# Designing a minibinder against an HTH hxlR-type domain-containing protein

This site on an HTH hxlR-type domain-containing protein poses a mixed chemical problem. Its helices present several arginines among acidic and hydrophobic side chains, while the neighbouring strands and proline-rich loop offer nonpolar surface and exposed backbone. A binder has to cover the greasy patches without leaving polar groups stranded. Every structure and effect described here is computed, not measured.

Target sequence: MRKENSTNTINKKIINNICSTAHTLSVIGGRWKPSILWLLLDNKLRYNELRKAIPGISERVLVLQLRELENDQLVKRVIFPEVPPRVEYELTPLGRSMEVMLQHMTDWGAMHRKHSSKQVKELVTEDKA

Starting binder, 63 residues: SLSDEEKLEIMLDFDRVADAVQDARRSGADPATVRRAEERFEAFRRRYEDRGGSLLALLASLQ

A model of the two together, with the target as the first chain:
Amino acid sequence: MRKENSTNTINKKIINNICSTAHTLSVIGGRWKPSILWLLLDNKLRYNELRKAIPGISERVLVLQLRELENDQLVKRVIFPEVPPRVEYELTPLGRSMEVMLQHMTDWGAMHRKHSSKQVKELVTEDKA
Amino acid sequence: SLSDEEKLEIMLDFDRVADAVQDARRSGADPATVRRAEERFEAFRRRYEDRGGSLLALLASLQ
Repeated sequence: MRKENSTNTINKKIINNICSTAHTLSVIGGRWKPSILWLLLDNKLRYNELRKAIPGISERVLVLQLRELENDQLVKRVIFPEVPPRVEYELTPLGRSMEVMLQHMTDWGAMHRKHSSKQVKELVTEDKA
Repeated sequence: SLSDEEKLEIMLDFDRVADAVQDARRSGADPATVRRAEERFEAFRRRYEDRGGSLLALLASLQ
């Protein structure tokens, strides 16, 4: 076991991890980007397929979100020169590297939603532990 | 000199007309439905390519 265990080294690692978490949120934070990234884990999707899969997102917001994800090199547009041309969005290798994190975010979100539903429907017995 | 908003609207319009063609072809719709969707896409394509540009180049330049 090869860890440097000085108090200063441990404190620096904690601070660096908090800053890195904040950086991640600055890149993919918000209401829509994690959902977009999650959907693209399974499929290359066209714009309207993404829009239909994300309830409540406006067309303008979706395009702006996709542009930001492209600029952050997590998503790329692929243009197929068929007739009519087809534009698909897919994860880059960097975007795909987020898969484990996105899975955990999804799992936690599902658990929290179940918790909130219990508070609204006190008459309903818990379905899952 | 297209503004960011005009680029967005072009992309949205393109996706609508191109998706209609793809959906009609995949669903096995009757030939008249497919042709109508194709004609709408061609009208959209002519509107932008009559400005001296290529639709593929326009799509590549959008954000």

The binder has three helices. Helix 1 makes most of the contacts, while helices 2 and 3 meet the target loop around P85. At each step a script applies changes to the incumbent, the best design so far. Changes always refer to binder residues.

## Step 1: F41L/Q63F

F41L/Q63F gives much lower predicted affinity than the starting design, which remains the incumbent. Binder F41 in helix 2 lies against target P84 and P85, and terminal Q63 against target R67. The variant cannot be placed reliably, so losing an aromatic ring beside the prolines is only a possible cause.

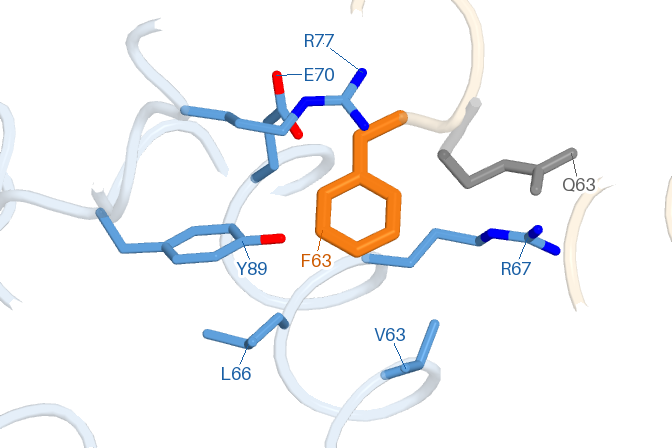
Q63F near target R67 and R77, with the old side chain gray, the new one orange and target residues blue. These views use one predicted model apiece and draw its polar contacts as dashes; the discussion ignores those that don't recur across predictions.

## Step 2: V21F/R26Q

With V21F/R26Q, predicted affinity is essentially unchanged, and the incumbent stays. In helix 1, F21 rests on target P84 as valine does. Q26 removes a positive charge next to target R46, and binder Q22 gains a hydrogen bond to that arginine, without evident net benefit.

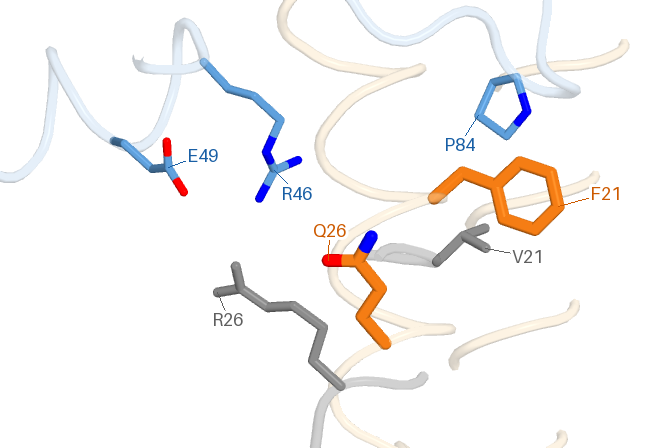
V21F and R26Q with target R46, E49 and P84.

## Step 3: A18F/L59F

Predicted affinity is far lower for A18F/L59F, which is discarded. Binder A18 sits against target P84, and L59 in helix 3 against target P85. Two added rings may overcrowd this loop, but there is no dependable model of the complex to show it.

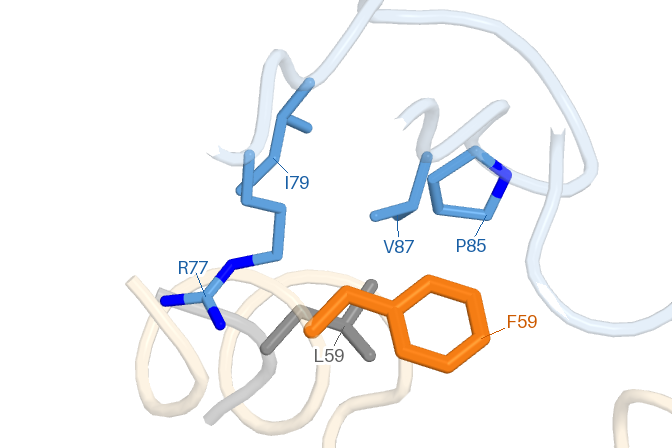
L59F with target R77, I79, P85 and V87.

## Step 4: Q22H/R26E

Q22H/R26E has higher predicted affinity and becomes the incumbent. Where binder Q22 only grazes the target, histidine nestles among target R46, E82, P84 and R86 and hydrogen-bonds to the backbone of P84 and P85. E26 replaces repulsion from target R46 with salt bridges to R46 and R86, though it lies near target E49. Either change could account for the gain.

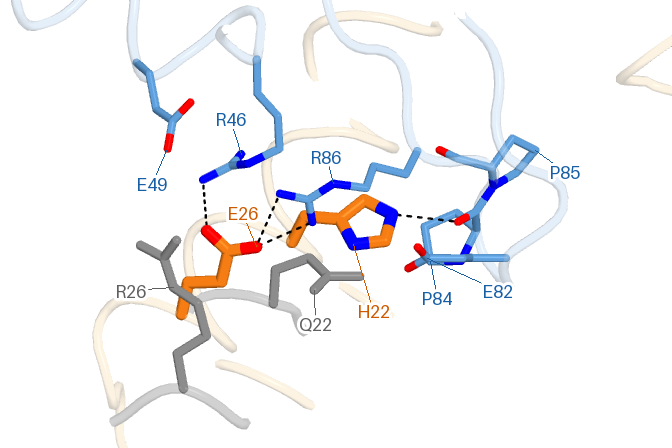
Q22H and R26E with target R46, E49, P84, P85 and R86.

## Step 5: D15N/F41Y

For D15N/F41Y, predicted affinity is much higher, and both changes are carried forward. Binder N15 still lies on target Y47, and Y41 still covers target P84 and P85. Binder E5 gains a salt bridge to target R60, and L8 gains packing on target R60 and V63. A neutral amide may be cheaper to bury than aspartate, although the two changes are not separated.

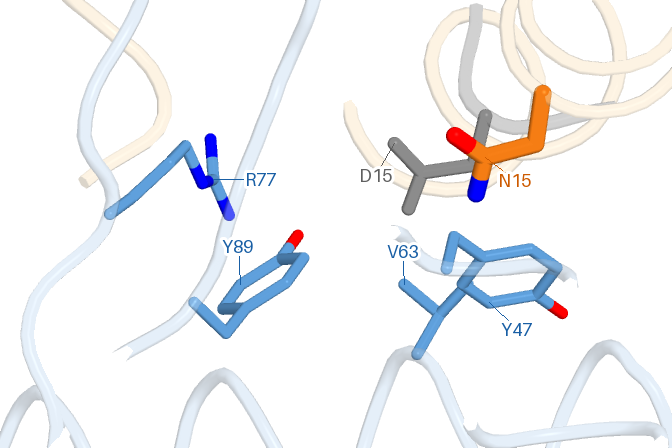
D15N with target Y47, V63, R77 and Y89.

## Step 6: E26R/Y41F

E26R/Y41F leaves predicted affinity about level and is not adopted. Binder R26 again faces target R46 but pairs with target E49, and F41 covers the same prolines as tyrosine. Unless the changes offset each other, neither the acid nor the hydroxyl is essential, which points tentatively to H22 and N15 for the earlier gains.

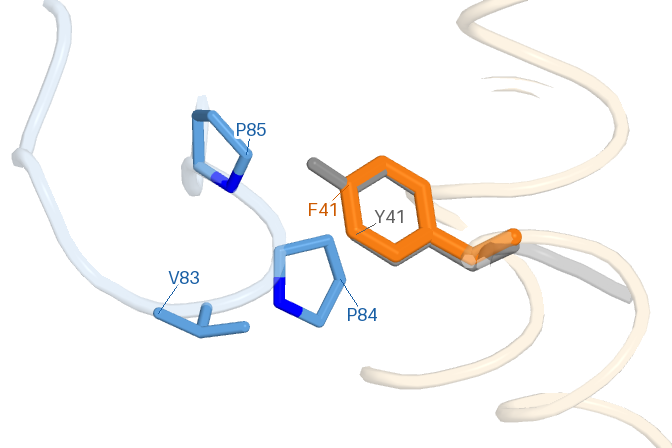
Y41F with target V83, P84 and P85.

## Step 7: L12K/D23E

Predicted affinity is lower with L12K/D23E, so the incumbent stands. Binder K12 loses leucine's contact with target V63 and brings a positive charge beside target R60. E23 keeps the salt bridge to target K52, but loses aspartate's bridge to target R46 and its hydrogen bond to N48. Both are plausible costs.

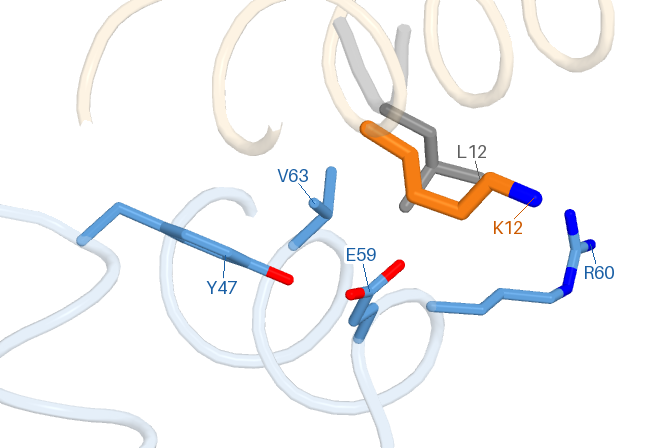
L12K with target Y47, E59, R60 and V63.

## Step 8: L8R/N15H

L8R/N15H makes little difference to predicted affinity and is set aside. Binder H15 reaches beyond target Y47 to V87 and Y89, hydrogen-bonding to the latter. R8 retains target V63 and L64 but leaves R60, which also loses its bridge to binder E5. Gains and losses may cancel.

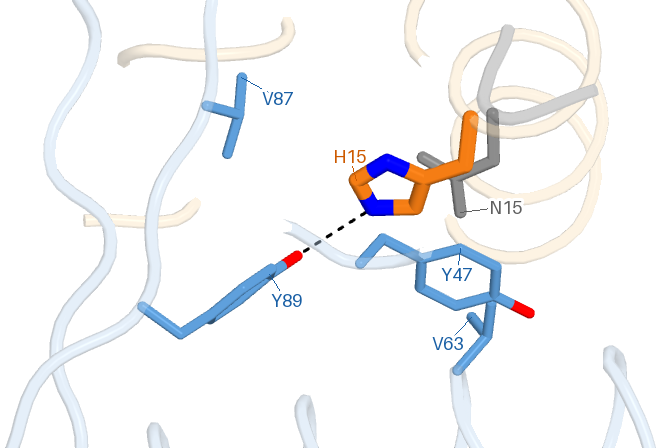
N15H with target Y47, V63, V87 and Y89.

## Step 9: F14Y/D23E

F14Y/D23E lowers predicted affinity and is dropped. Binder Y14 stays on target V87 but exchanges packing on P85 for a hydrogen bond to its backbone. E23 again fails to bridge to target R46, and binder D19 loses its backbone hydrogen bond to that arginine.

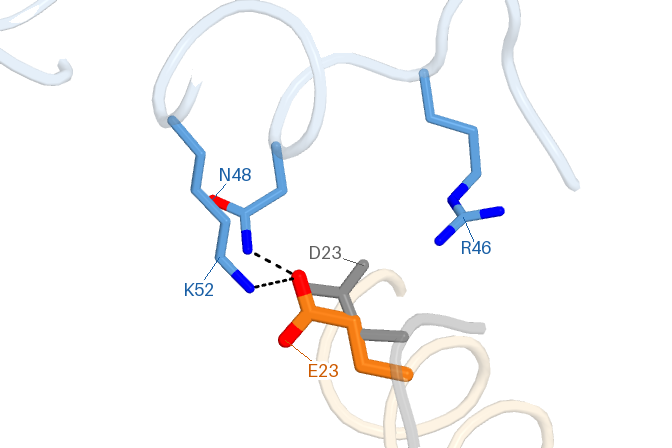
D23E with target R46, N48 and K52.

## Step 10: M11L/H22N

M11L/H22N also has lower predicted affinity, leaving the incumbent in place. Binder L11 touches target V63 as methionine does. N22 keeps only target R46, giving up histidine's packing and backbone hydrogen bonds along the loop, and binder D19 lets go of R46. The missing ring is the likelier cause.

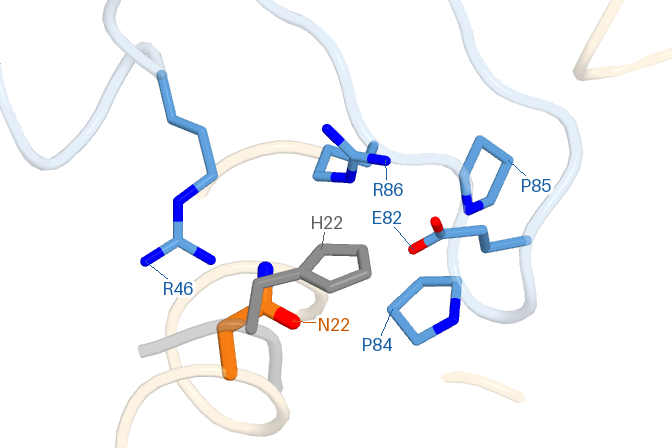
H22N with target R46, P84, P85 and R86.

## Step 11: M11W/F14E

Predicted affinity is far lower for M11W/F14E, and neither change is kept. Binder W11 adds target R77 to its contact with V63. E14, however, scarcely reaches target P85 and abandons V87. Putting a charge where a ring covers nonpolar surface is probably costly, though tryptophan's bulk may contribute.

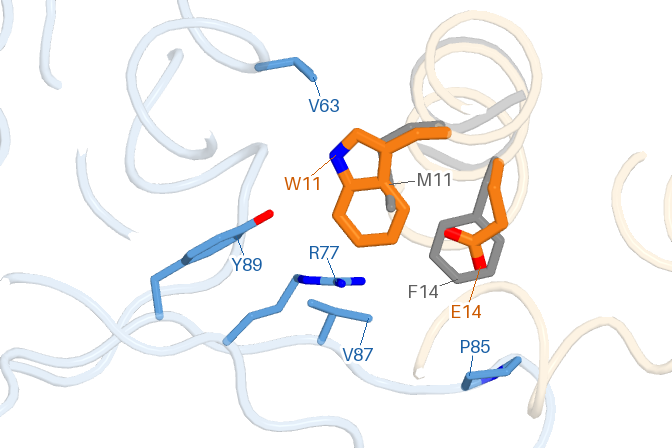
M11W and F14E with target V63, R77, P85 and V87.

## Step 12: L8F/D23E

With L8F/D23E, predicted affinity is lower and the incumbent holds. Binder F8 meets target R60, V63 and L64 just as leucine does, while binder M11 slips off V63. E23 once more lacks the bridge to target R46, perhaps because its extra methylene misplaces the carboxylate.

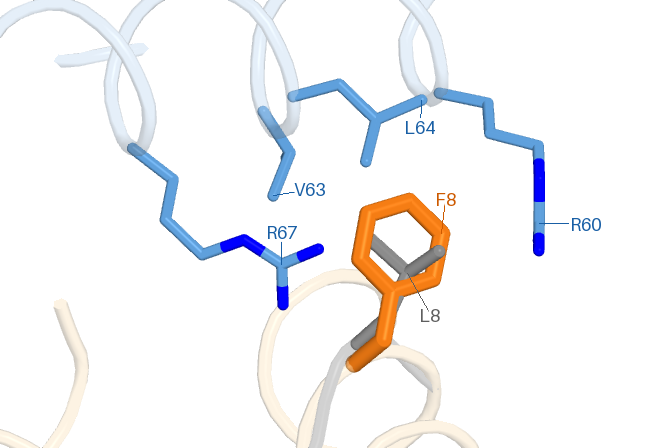
L8F with target R60, V63, L64 and R67.

## Step 13: R16Y/D23E

R16Y/D23E yields lower predicted affinity and is not retained. Binder Y16 forfeits arginine's salt bridge to target E59 and finds no lasting partner. E23 holds only target K52. Every D23E variant so far weakens the contacts with target R46, which implicates this change, although it always has a companion.

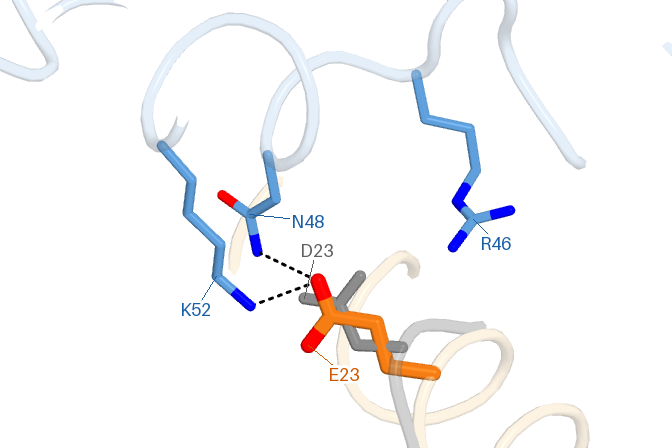
D23E beside target R46, N48 and K52.

## Step 14: L55V/L58F

Predicted affinity is higher with L55V/L58F, making it the new incumbent. Neither leucine in binder helix 3 has a steady target contact. V55 merely brushes target P85, and F58 has no stable contact either. The contacts do not explain the gain; altered packing within the binder is one possibility.

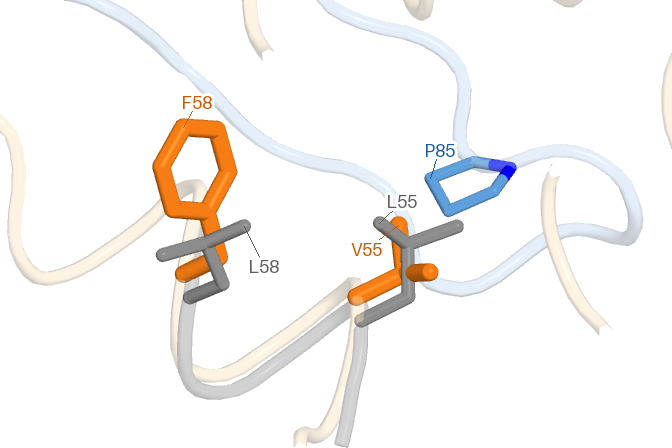
L55V and L58F with target P85.

## Step 15: A20S/R25L

A20S/R25L leaves predicted affinity roughly where it is, and the incumbent stays. Binder S20, like alanine, only skims target N48. L25 loses arginine's hydrogen bond to the backbone of target V83, and binder E26 loses its bridge to target R86. These polar contacts appear dispensable.

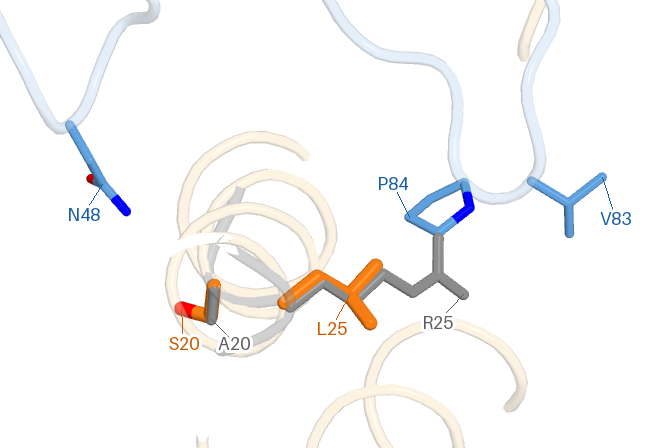
A20S and R25L with target N48, V83 and P84.

## Step 16: L59D/A60G

L59D/A60G brings lower predicted affinity and is discarded. Binder L59 covers target I79, P85 and V87 and makes a backbone hydrogen bond to target R77, whereas aspartate hardly reaches R77. The exposed hydrophobic patch probably matters, and G60, which loses a faint contact with target I79, may loosen the helix.

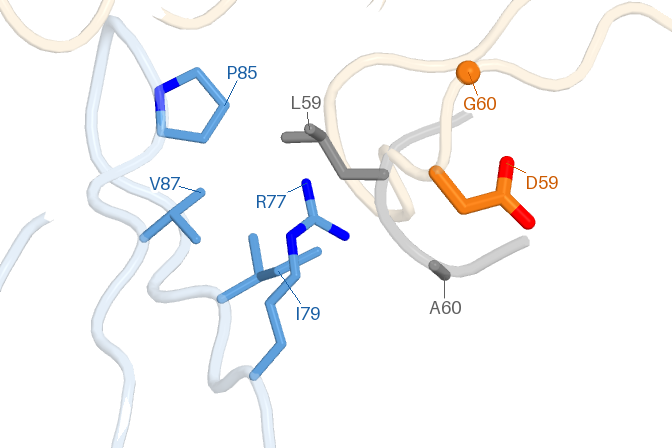
L59D and A60G with target R77, I79, P85 and V87.

## Step 17: E5F/L59W

For E5F/L59W, predicted affinity is lower, so the incumbent remains. Binder F5 loses the salt bridge to target R60 and gains nothing. W59 lies against target R77, I79 and V87, but without leucine's contact with P85 or the backbone hydrogen bond. It may be too large for this spot.

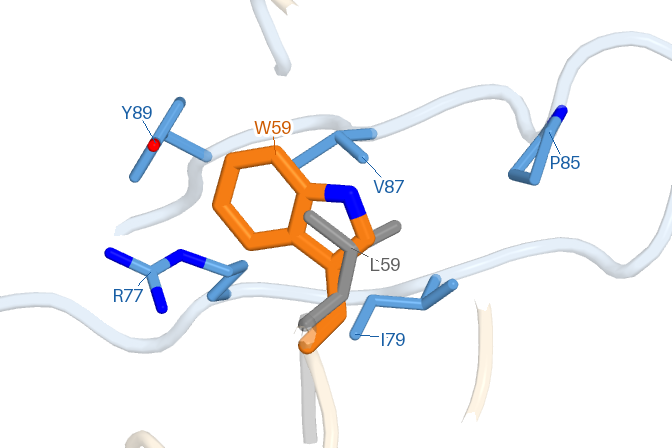
L59W with target R77, I79, P85 and V87.

## Step 18: D4E/D19T

Predicted affinity is about the same with D4E/D19T, which is not adopted. Binder T19 keeps only packing on target N48, shedding aspartate's bridge to target R46 and its bonds to the backbone of Y47 and N48. Binder D23 also loses R46. E4 gains a bridge to target R67, which may compensate, or the lost network may matter less than it appears to.

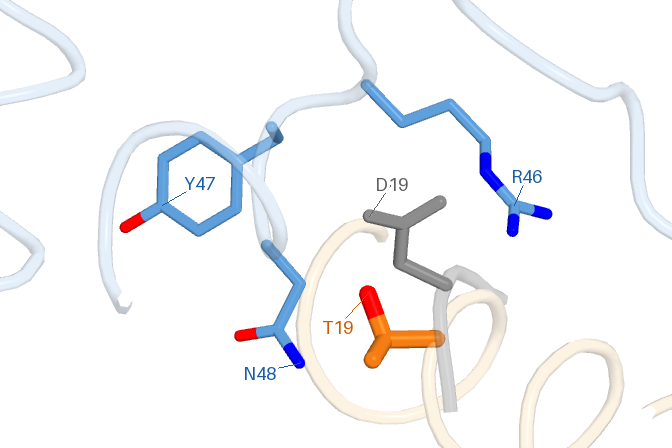
D19T with target R46, Y47 and N48.

## Step 19: Y41I/L56F

Y41I/L56F gives much lower predicted affinity and is not kept. Binder I41 retains target P84 but not P85, and F56 loses leucine's hold on target P81 and P85. Uncovering the proline loop at both positions likely explains the drop.

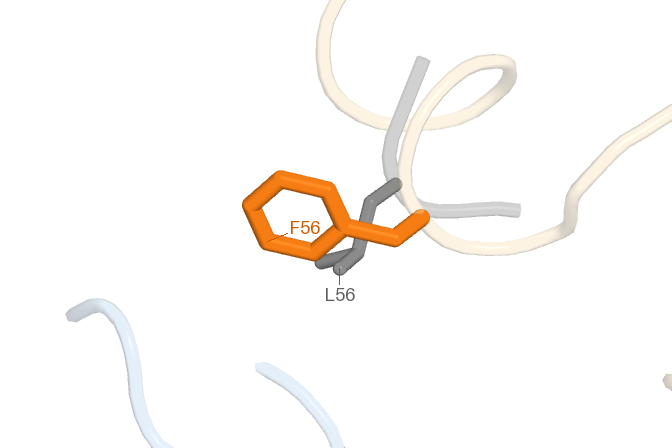
L56F, with the old binder overlaid on the new pose and no target residue close enough to draw.

## The best design

The best design comes from step 14 and carries D15N/Q22H/R26E/F41Y/L55V/L58F. Its predicted affinity is much higher than the starting design's, and its interface is modelled with confidence.

Final sequence: SLSDEEKLEIMLDFNRVADAVHDARESGADPATVRRAEERYEAFRRRYEDRGGSVLAFLASLQ

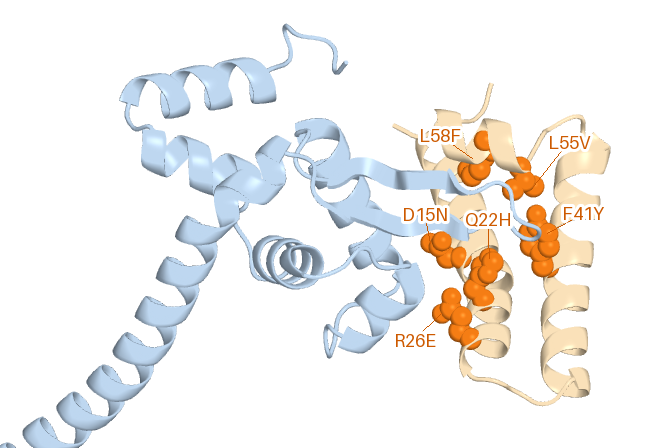
The final complex, with the target pale blue, the binder pale orange and changed side chains as orange spheres.

## What this target wants

Because the changes come in pairs, individual preferences are inferences. The predictions favor close nonpolar cover of the target's P81–V87 segment: phenylalanine at binder position 14, phenylalanine or tyrosine at 41, and leucine at 56 and 59. Histidine at 22 adds packing and hydrogen bonds to the loop backbone, and V55 with F58 is favored for unclear reasons.

Along binder helix 1, the predictions favor an uncharged polar residue at 15 against target Y47, leucine at 12 near target V63, arginine at 16 opposite target E59, and aspartate at 23 beside target R46 and K52. Binder E5 and E9 complement target R60. Positions 20, 21, 25 and 26 appear tolerant.

The designs with lower predicted affinity suggest avoiding acids at binder positions 14 and 59, lysine at 12, glutamate at 23, aliphatic replacements at 41, and added aromatic bulk at 18, 56 or 59.